# Designing a nanobody against an HTH merR-type domain-containing protein

Target, an HTH merR-type domain-containing protein: MAMNAVLAPEGIDSQITATEAATLCGVALCTITKWAREGKLSPSGADERGRKLYRLIDVAKAEYSTRKKARR

Starting nanobody, numbered sequentially along the chain: QVQLQESGGGLVQAGGSLRLSCAASGRTDGIKLMGWFRKAPGKEREFVAAIMRGSGGTYYADSVKGRFAFSRDNAKNTVYLQMNSLKPEDTAVYYCVALVPTDDSGSGGELTEYWGQGTQVTVSS

Modelled complex:
């Protein structure tokens, strides 16, 4: 009897689409897909028709790793 | 290393407004994302809103879009959640969260989650 995913999204790891990630990061959608091609961002799931989903924390990590050292 | 303190919760009539505050202290210059989650009795914790510090981009859950808005006071390391047109279903404990780089290795892109203690919002009809 596995505990199903009855719990709410845990912490900051809610899943979002690439379009939502682009909006959050203030970048073009092609930048998100570039991060995915480069392995800086991996999907955490997909919906029924193949739309990839990404965790908010992974999107934040990818954005952080691609910025210059200049502080923000 | 980061502490978050929520305030501004309370009791309000449906249709009313509240502004929540989340003041960050400690090593706040490393914060990459701040957000709000809420937990209502009998329901699972729900994402409400997030803001990415670098871009300033925001993202809202569909249930609050158009009614809730982020704002910031950069001088005070404080974010606000303006909640308008409140409904009884908005009743919950609201938690502030921050993502901060982990500094224990010096080489990763890992982020640590810090959470506040929560502030109660009650919307009566």
């Amino acid at each position: 009897m596995a505990m199903n995913a009855v719990l709410a999204p845990e912490g900051i790891d809610s899943q979002i689409t690439a379009t939502e990630a682009a909006t959050l990061c203030g970048v073009a959608l092609c930048t998100i897909t570039k991060w995915a091609r480069e392995g800086k961002l991996s999907p955490s799931g997909a919906d029924e028709r193949g739309r990839k989903l990404y965790r908010l924390i992974d999107v934040a990590k990818a954005e952080y790793s691609t910025r210059k050292k200049a502080r923000r | 290393q980061v502490q978050l303190q929520e305030s501004g919760g309370g009791l309000v009539q449906a249709g009313g407004s509240l502004r929540l505050s989340c003041a960050a202290s400690g090593r706040t210059d490393g914060i990459k994302l701040m957000g709000w989650f809420r937990k209502a009795p009998g329901k699972e914790r729900e994402f409400v809103a997030a803001i990415m510090r670098g871009s300033g981009g925001t993202y809202y859950a569909d249930s609050v879009k158009g009614r809730f808005a982020f704002s910031r006071d950069n001088a005070k390391n404080t974010v606000y959640l303006q909640m308008n047109s409140l409904k009884p279903e908005d009743t919950a404990v609201y938690y502030c969260v921050a993502l901060v780089p982990t500094d224990d290795s010096g080489s990763g892109g890992e982020l640590t989650e810090y959470w506040g203690q929560g502030t109660q919002v009650t919307v009566s009809s």

All structures and binding changes described here were computed, and none was measured in the lab.

## Step 1: Asp107 and Thr109

Aspartate in place of Ser107 and threonine in place of Gly109, both in CDR3, yielded a binder predicted to grip the target about as firmly as the starting design. Neither version settled into a reliable pose, so there were no contacts to interpret. The starting design remained the baseline.

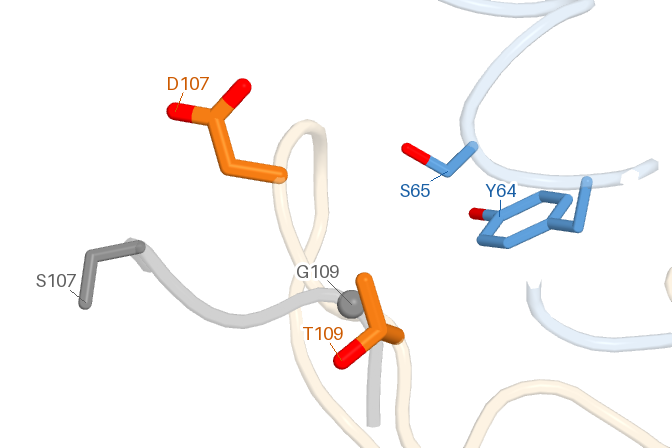
Aspartate in place of Ser107 and threonine in place of Gly109 near the target's Tyr64 and Ser65, with old side chains gray, new ones orange and target residues blue. Each close-up shows one of several predicted models, with close polar atoms joined by dashes; the description keeps to bonds found in a majority of the models.

## Step 2: Gly55 and Phe109

Judged against the baseline, glycine in place of Ser55 in CDR2 and phenylalanine in place of Gly109 conferred no real change in predicted binding. The nanobody still had no well-defined place on the target, and both edits were dropped.

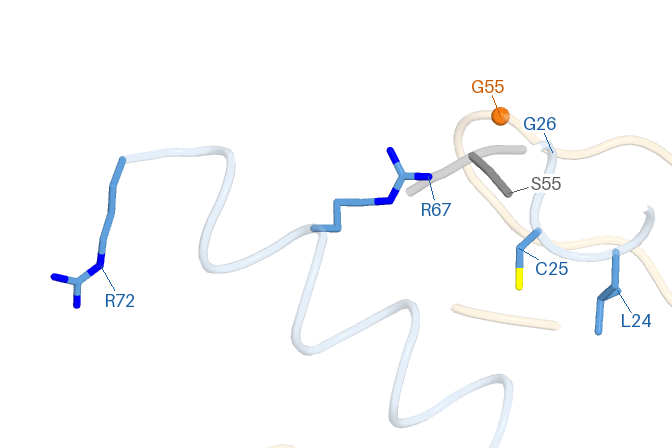
Glycine in place of Ser55, with the target's Leu24, Cys25, Gly26, Arg67 and Arg72.

## Step 3: Phe97 and Pro104

With phenylalanine in place of Val97 and proline in place of Asp104, both in CDR3, predicted affinity improved greatly. A confident pose emerged, with Phe97 against the target's Ile12, a natural hydrophobic partner for an aromatic ring. Pro104 made no lasting contact, though it may have helped by stiffening the loop. The two contributions could not be separated, and the pair became the baseline.

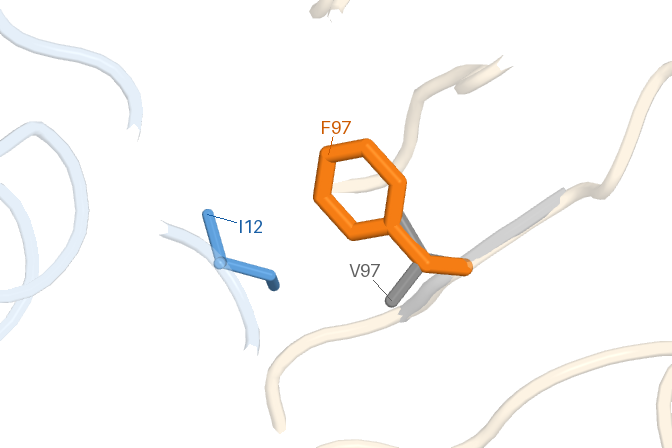
Phenylalanine in place of Val97 beside the target's Ile12, with the old binder laid onto the new pose.

## Step 4: His59 and Glu111

Histidine in place of Tyr59 in CDR2 and glutamate in place of Leu111 in CDR3 were predicted to reduce affinity. His59 kept the tyrosine's contacts with the target's Ile16 and Glu20. Leu111, however, had lain against Ala60, Lys61 and Tyr64 on a target helix, and glutamate let go of that patch, probably because a carboxylate suits its largely nonpolar surface poorly. The pose shifted, and the binder's Glu110 lost its salt bridge to the target's Lys61. The baseline stood.

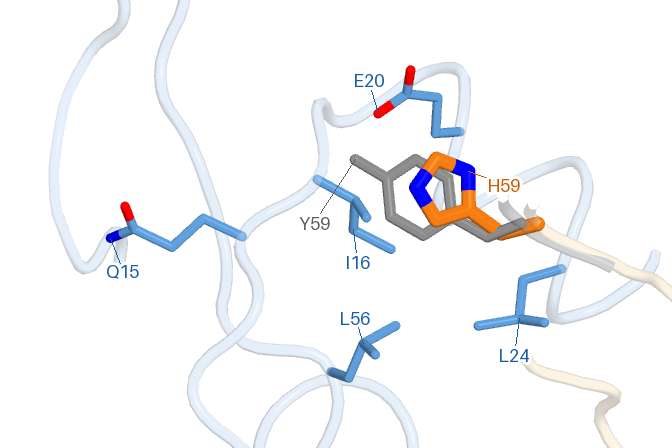
Histidine in place of Tyr59, with the target's Gln15, Ile16, Glu20, Leu24 and Leu56.

## Step 5: Leu52 and Ile58

Leucine in place of Met52 and isoleucine in place of Thr58, both in CDR2, were strongly unfavorable for predicted binding. Met52 had rested on the target's Leu24 and Cys25, while Thr58 only grazed Thr23 and Leu24. With the edits, no reliable pose remained. Branched leucine may not fit where flexible methionine did, though Ile58 could also have been responsible. Neither was kept.

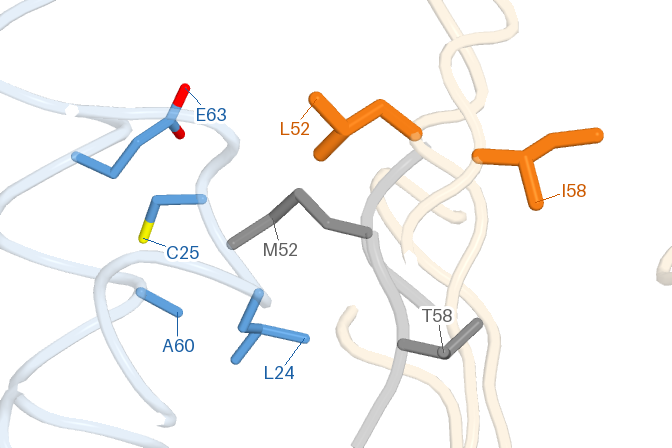
Leucine in place of Met52 and isoleucine in place of Thr58, with the target's Leu24, Cys25, Ala60 and Glu63.

## Step 6: Ser54 and Thr109

With serine in place of Gly54 in CDR2 and threonine in place of Gly109, the modelled complex was likely tighter than the baseline's. Gly54 had made no stable contact, whereas serine, with its small hydroxyl side chain, hydrogen-bonded to the target's Glu63 and leaned on Arg67. Thr109 packed against the target's Ser65, where glycine had only brushed Lys61 and Tyr64. The binder's Met52 also reached the target's Glu63. Either edit could have contributed, and both entered the baseline.

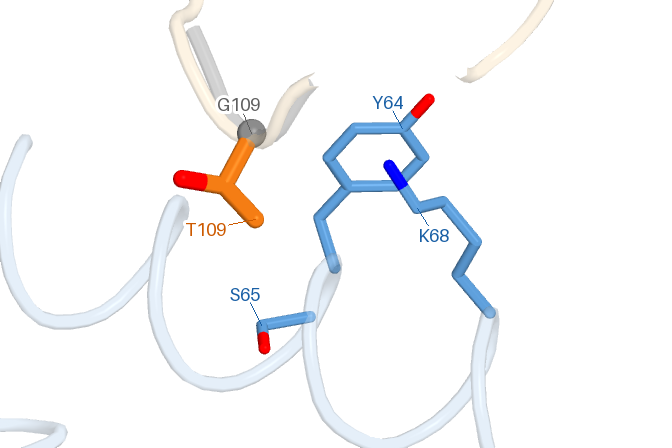
Threonine in place of Gly109, with the target's Tyr64, Ser65 and Lys68.

## Step 7: Trp58 and Ile111

Tryptophan in place of Thr58 and isoleucine in place of Leu111 yielded a binder predicted to grip far less firmly than the baseline. For all its bulk, Trp58 still only skimmed the target's Thr23 and Leu24. Ile111 kept the target's Lys61 and Tyr64 but lost Ala60, suggesting that shape matters here as well as hydrophobicity. The framework's Arg45 also lost its salt bridge to the target's Glu10. The pair was discarded.

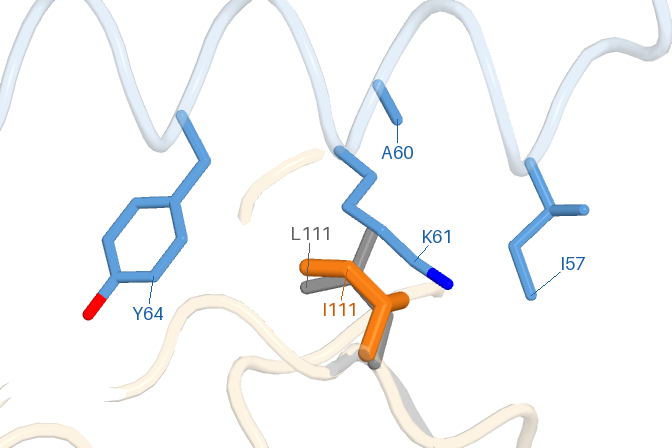
Isoleucine in place of Leu111, with the target's Ile57, Ala60, Lys61 and Tyr64.

## Step 8: Val50 and Asp55

Against the baseline, valine in place of Ala50 and aspartate in place of Ser55, both in CDR2, sharply diminished predicted binding. Ser55 had hydrogen-bonded to the backbone of the target's Leu24 and sat against Cys25, while Ala50 lay at the edge of Leu24 and Leu56. The edited binder had no dependable pose. A carboxylate may be unable to replace the serine hydroxyl, or valine may have crowded the interface. The baseline was unchanged.

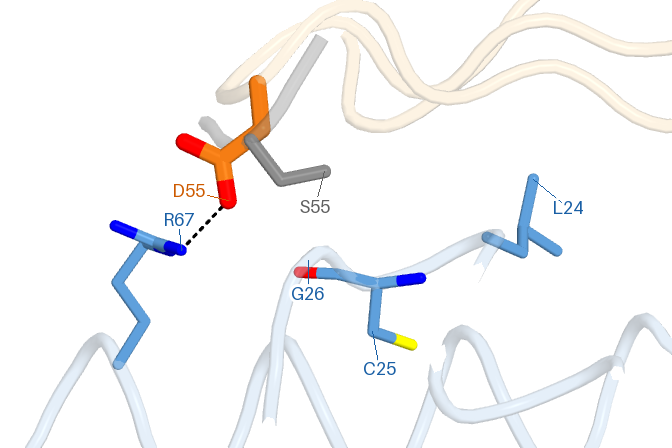
Aspartate in place of Ser55, with the target's Leu24, Cys25, Gly26 and Arg67.

## Step 9: Asp105 and Leu108

With aspartate in place of Ser105 and leucine in place of Gly108, both in CDR3, predicted affinity was compromised. Gly108 had made a backbone hydrogen bond to the target's Lys68, which leucine lost, perhaps because the loop needs glycine's conformational freedom there. Asp105 came only into glancing contact with that lysine, despite the complementary charge. The binder's Arg45 and Glu110 lost salt bridges too, and the edits were set aside.

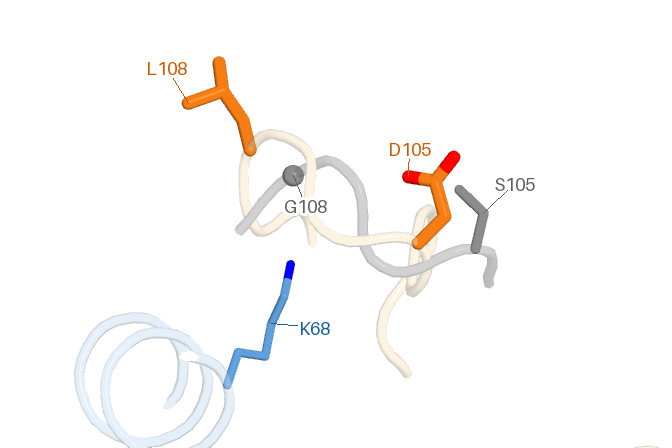
Leucine in place of Gly108 and aspartate in place of Ser105, with the target's Lys68.

## Step 10: Val97 and Asp107

Valine in place of Phe97, a reversion, and aspartate in place of Ser107 were affinity-reducing in the prediction. Valine still touched the target's Ile12, and aspartate, like serine, hardly met the target's Lys68. The clearer change was at the binder's Arg45, which lost its salt bridges to the target's Glu10 and Asp13 and its hydrogen bond to the Gly11 backbone. The larger ring may help hold that target loop against the framework. The baseline was retained.

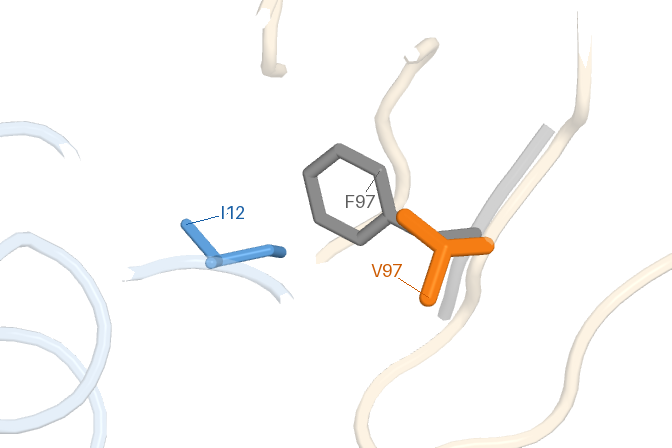
Valine in place of Phe97, with the target's Ile12.

## Step 11: Phe99 and Gly109

Phenylalanine in place of Leu99 in CDR3 and glycine in place of Thr109 were unfavorable for predicted binding. Leu99 had bridged the target's Ile12 and Ile57; the ring kept Ile57 and picked up Leu56 and Ala60, but left Ile12. Glycine gave up the packing on the target's Ser65, and the binder's Arg45 lost its salt bridge to the target's Asp13. The new hydrophobic contacts apparently did not compensate, and neither edit went forward.

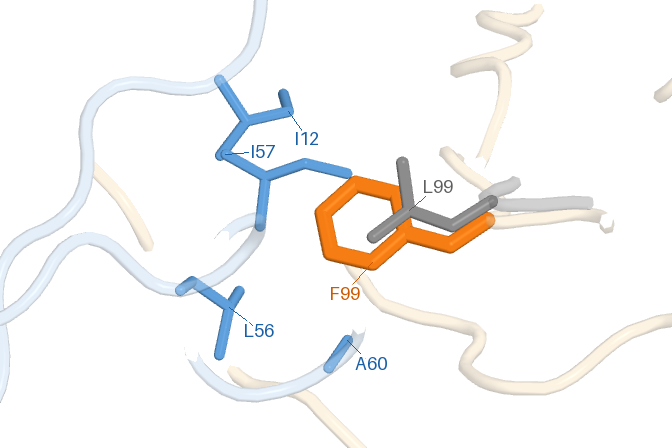
Phenylalanine in place of Leu99, with the target's Ile12, Leu56, Ile57 and Ala60.

## Step 12: Val97 and Arg109

With valine in place of Phe97 and arginine in place of Thr109, the modelled complex was likely much looser than the baseline's. Both positions kept their target partners, Ile12 and Ser65, but the binder's Arg45 again came away from the target's Glu10 and Gly11. The drop exceeded that of step 10, which shared the valine, hinting that a long, positive side chain sits badly near the target's Lys61 and Lys68. The baseline stayed.

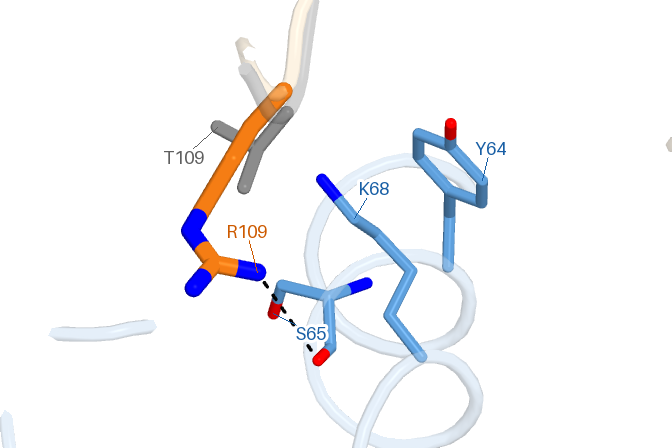
Arginine in place of Thr109, with the target's Tyr64, Ser65 and Lys68.

## Step 13: Phe99 and Ile101

Phenylalanine in place of Leu99 and isoleucine in place of Pro101, both in CDR3, gave a binder expected to hold the target less firmly than the baseline. Ile101 lay on the target's Tyr64 as proline had. Phe99 again traded the target's Ile12 for Leu56 and Ala60, and the binder's Arg45 lost the target's Gly11 and Asp13. The resemblance to step 11 suggested that the ring disturbs the hold on that loop. Both edits were dropped.

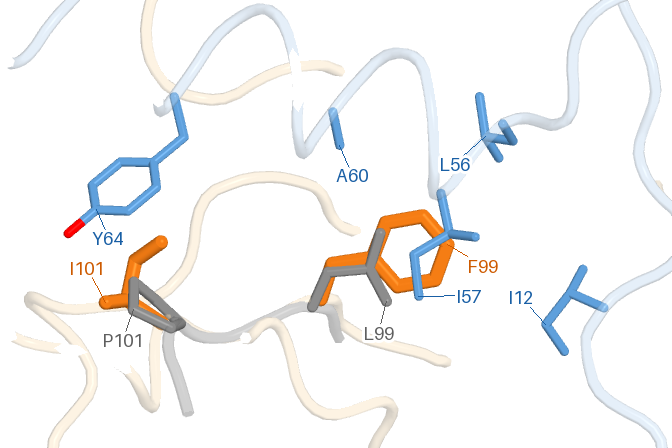
Phenylalanine in place of Leu99 and isoleucine in place of Pro101, with the target's Ile12, Leu56, Ile57, Ala60 and Tyr64.

## Step 14: Ser29 and Asn32

Compared with the baseline, serine in place of Asp29 and asparagine in place of Lys32, both in CDR1, conferred improved predicted binding. Position 29 had no persistent contact before or after. Lys32 had lain on the target's Tyr64, whereas the shorter, neutral asparagine hydrogen-bonded to Glu63. Next door, the binder's Leu33 gained packing on the target's Leu56. The contacts pointed toward Asn32, although it was not tested alone. The pair joined the baseline.

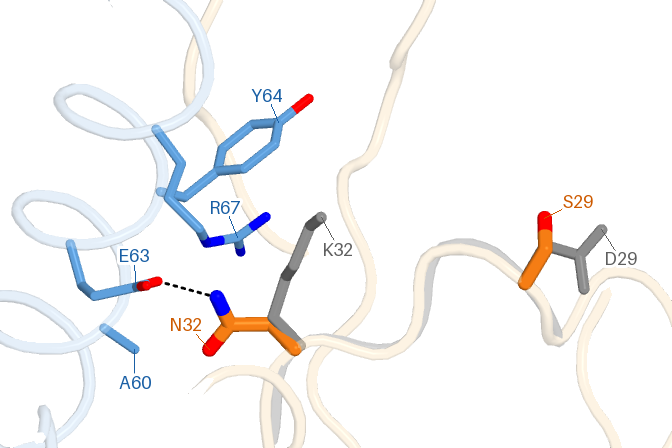
Asparagine in place of Lys32 and serine in place of Asp29, with the target's Ala60, Glu63, Tyr64 and Arg67.

## Step 15: Tyr50 and Ala104

With tyrosine in place of Ala50 and alanine in place of Pro104, predicted affinity was badly compromised. Alanine at 50 had only grazed the target's Leu24, while tyrosine hydrogen-bonded to Ser14 and packed on it and Leu56. Yet the binder's Phe47 lost that same serine, and its Leu111 lost the target's Tyr64. Ala104 also gave up proline's light touch on the target's Tyr64 and Lys68. Crowding at 50 or a slacker CDR3 could explain the result, and the baseline held.

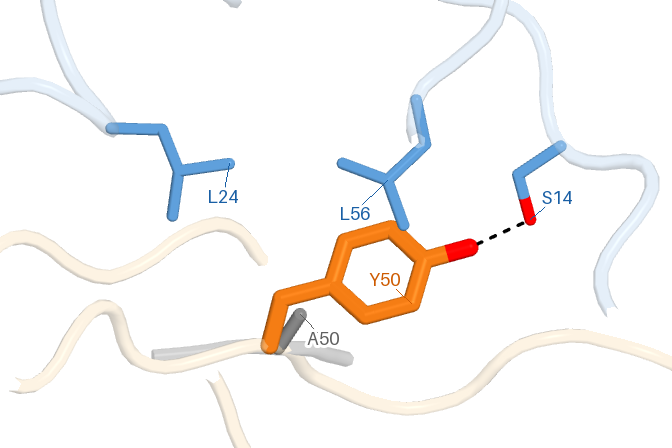
Tyrosine in place of Ala50, with the target's Ser14, Leu24 and Leu56.

## Step 16: Val57 and Ile104

Valine in place of Gly57 in CDR2 and isoleucine in place of Pro104 were predicted to reduce affinity steeply. Valine turned a marginal contact with the target's Thr23 into real packing, while Ile104 had no stable partner. Elsewhere, the binder's Asn32, Leu99 and Glu110 lost the target's Glu63, Ile12 and Lys61, respectively. Replacing a glycine and a proline may have reshaped both loops. Neither edit was carried forward.

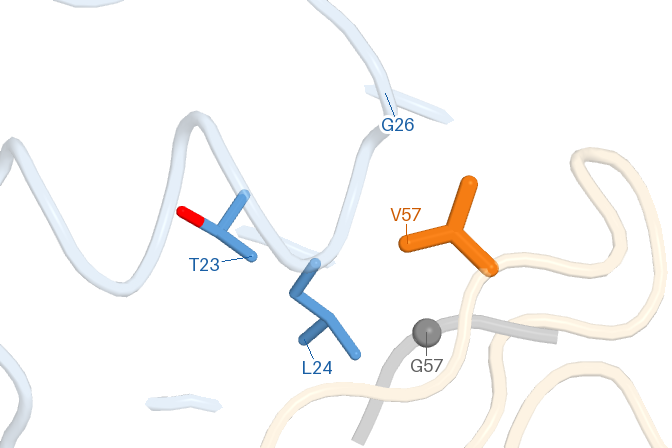
Valine in place of Gly57, with the target's Thr23, Leu24 and Gly26.

## Step 17: Ser52 and Lys109

Serine in place of Met52 and lysine in place of Thr109 were highly unfavorable for computed binding. Methionine had spanned the target's Leu24, Cys25, Ala60 and Glu63; serine reached only Leu24, probably leaving a gap. Lys109 still met the target's Ser65 but, like arginine before it, brought positive charge to a basic stretch of helix. The baseline was kept.

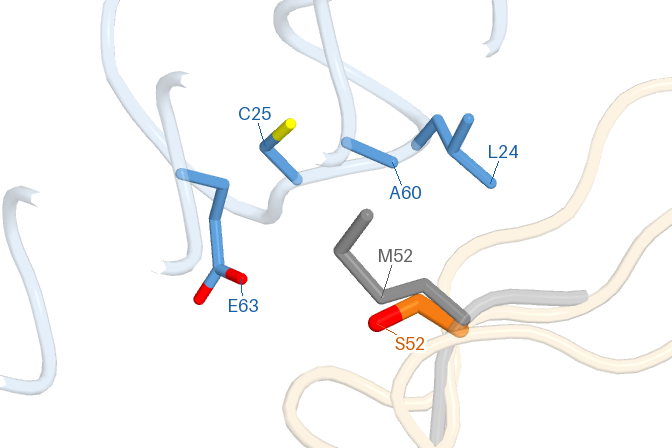
Serine in place of Met52, with the target's Leu24, Cys25, Ala60 and Glu63.

## Step 18: Ile104 and His112

With isoleucine in place of Pro104 and histidine in place of Thr112, both in CDR3, the modelled complex was likely looser than the baseline's. Neither new side chain engaged the target steadily. However, the binder's Gly106 and Gly108 lost their backbone hydrogen bonds to the target's Lys68, and its Thr109 moved from the target's Ser65 to Tyr64. This fitted the idea that proline helps shape the loop. The edits were not adopted.

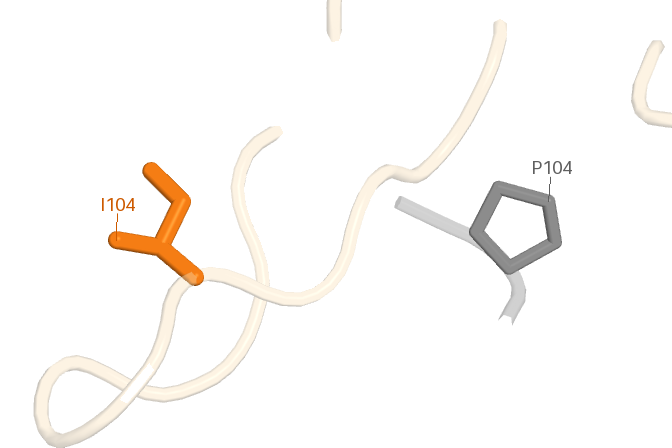
Isoleucine in place of Pro104, with the old binder laid onto the new pose and no target residue close enough to draw.

## The final design

The best design came from step 14. It carried Ser29, Asn32, Ser54, Phe97, Pro104 and Thr109, had a confidently modelled interface, and was predicted to bind far better than the starting nanobody.

Final sequence: QVQLQESGGGLVQAGGSLRLSCAASGRTSGINLMGWFRKAPGKEREFVAAIMRSSGGTYYADSVKGRFAFSRDNAKNTVYLQMNSLKPEDTAVYYCFALVPTDPSGSGTELTEYWGQGTQVTVSS

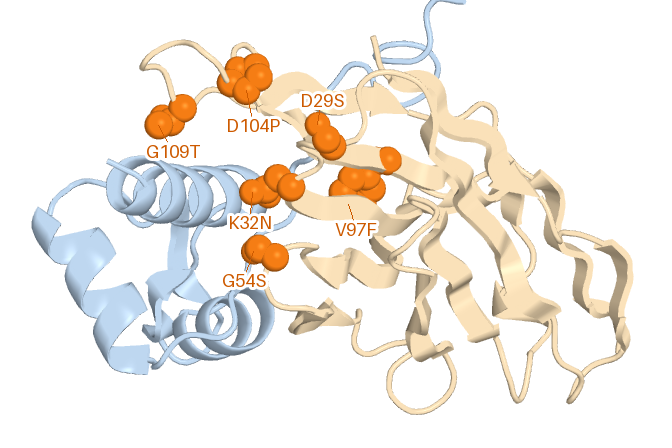
The whole final complex, with the target pale blue, the binder pale orange and side chains that differ from the start as orange spheres.

## What this target wants from a binder

The predictions favored a hydrophobic cradle for the target's Ile12, built from the binder's Phe37, Phe97, Leu99 and Trp115. Alongside it, the binder's Arg45 secured the target's Gly11 and Asp13, and its Glu113 hydrogen-bonded to the Ile12 backbone.

On the target's helices, they favored nonpolar side chains of the right shape: long, flexible Met52 across Leu24, Cys25 and Ala60, Leu111 on Ala60, Lys61 and Tyr64, and Tyr59 on Ile16 and Glu20. Small, neutral polar residues suited the rest, with Asn32 and Ser54 at the target's Glu63, Ser55 at its Leu24 backbone and Thr109 at its Ser65. The target's Lys61 was met by the binder's Glu110, and its Lys68 by the backbone of Gly106 and Gly108, in a loop probably braced by Pro104.

Because edits came in pairs, the cautions are inferences. The predictions disfavored extra bulk at binder positions 50, 57, 58, 99 and 108, smaller residues at 52 and 97, negative charge at 55 and 111, positive charge at 109, and loss of the proline at 104. A new local contact was seldom worth having when established ones elsewhere gave way.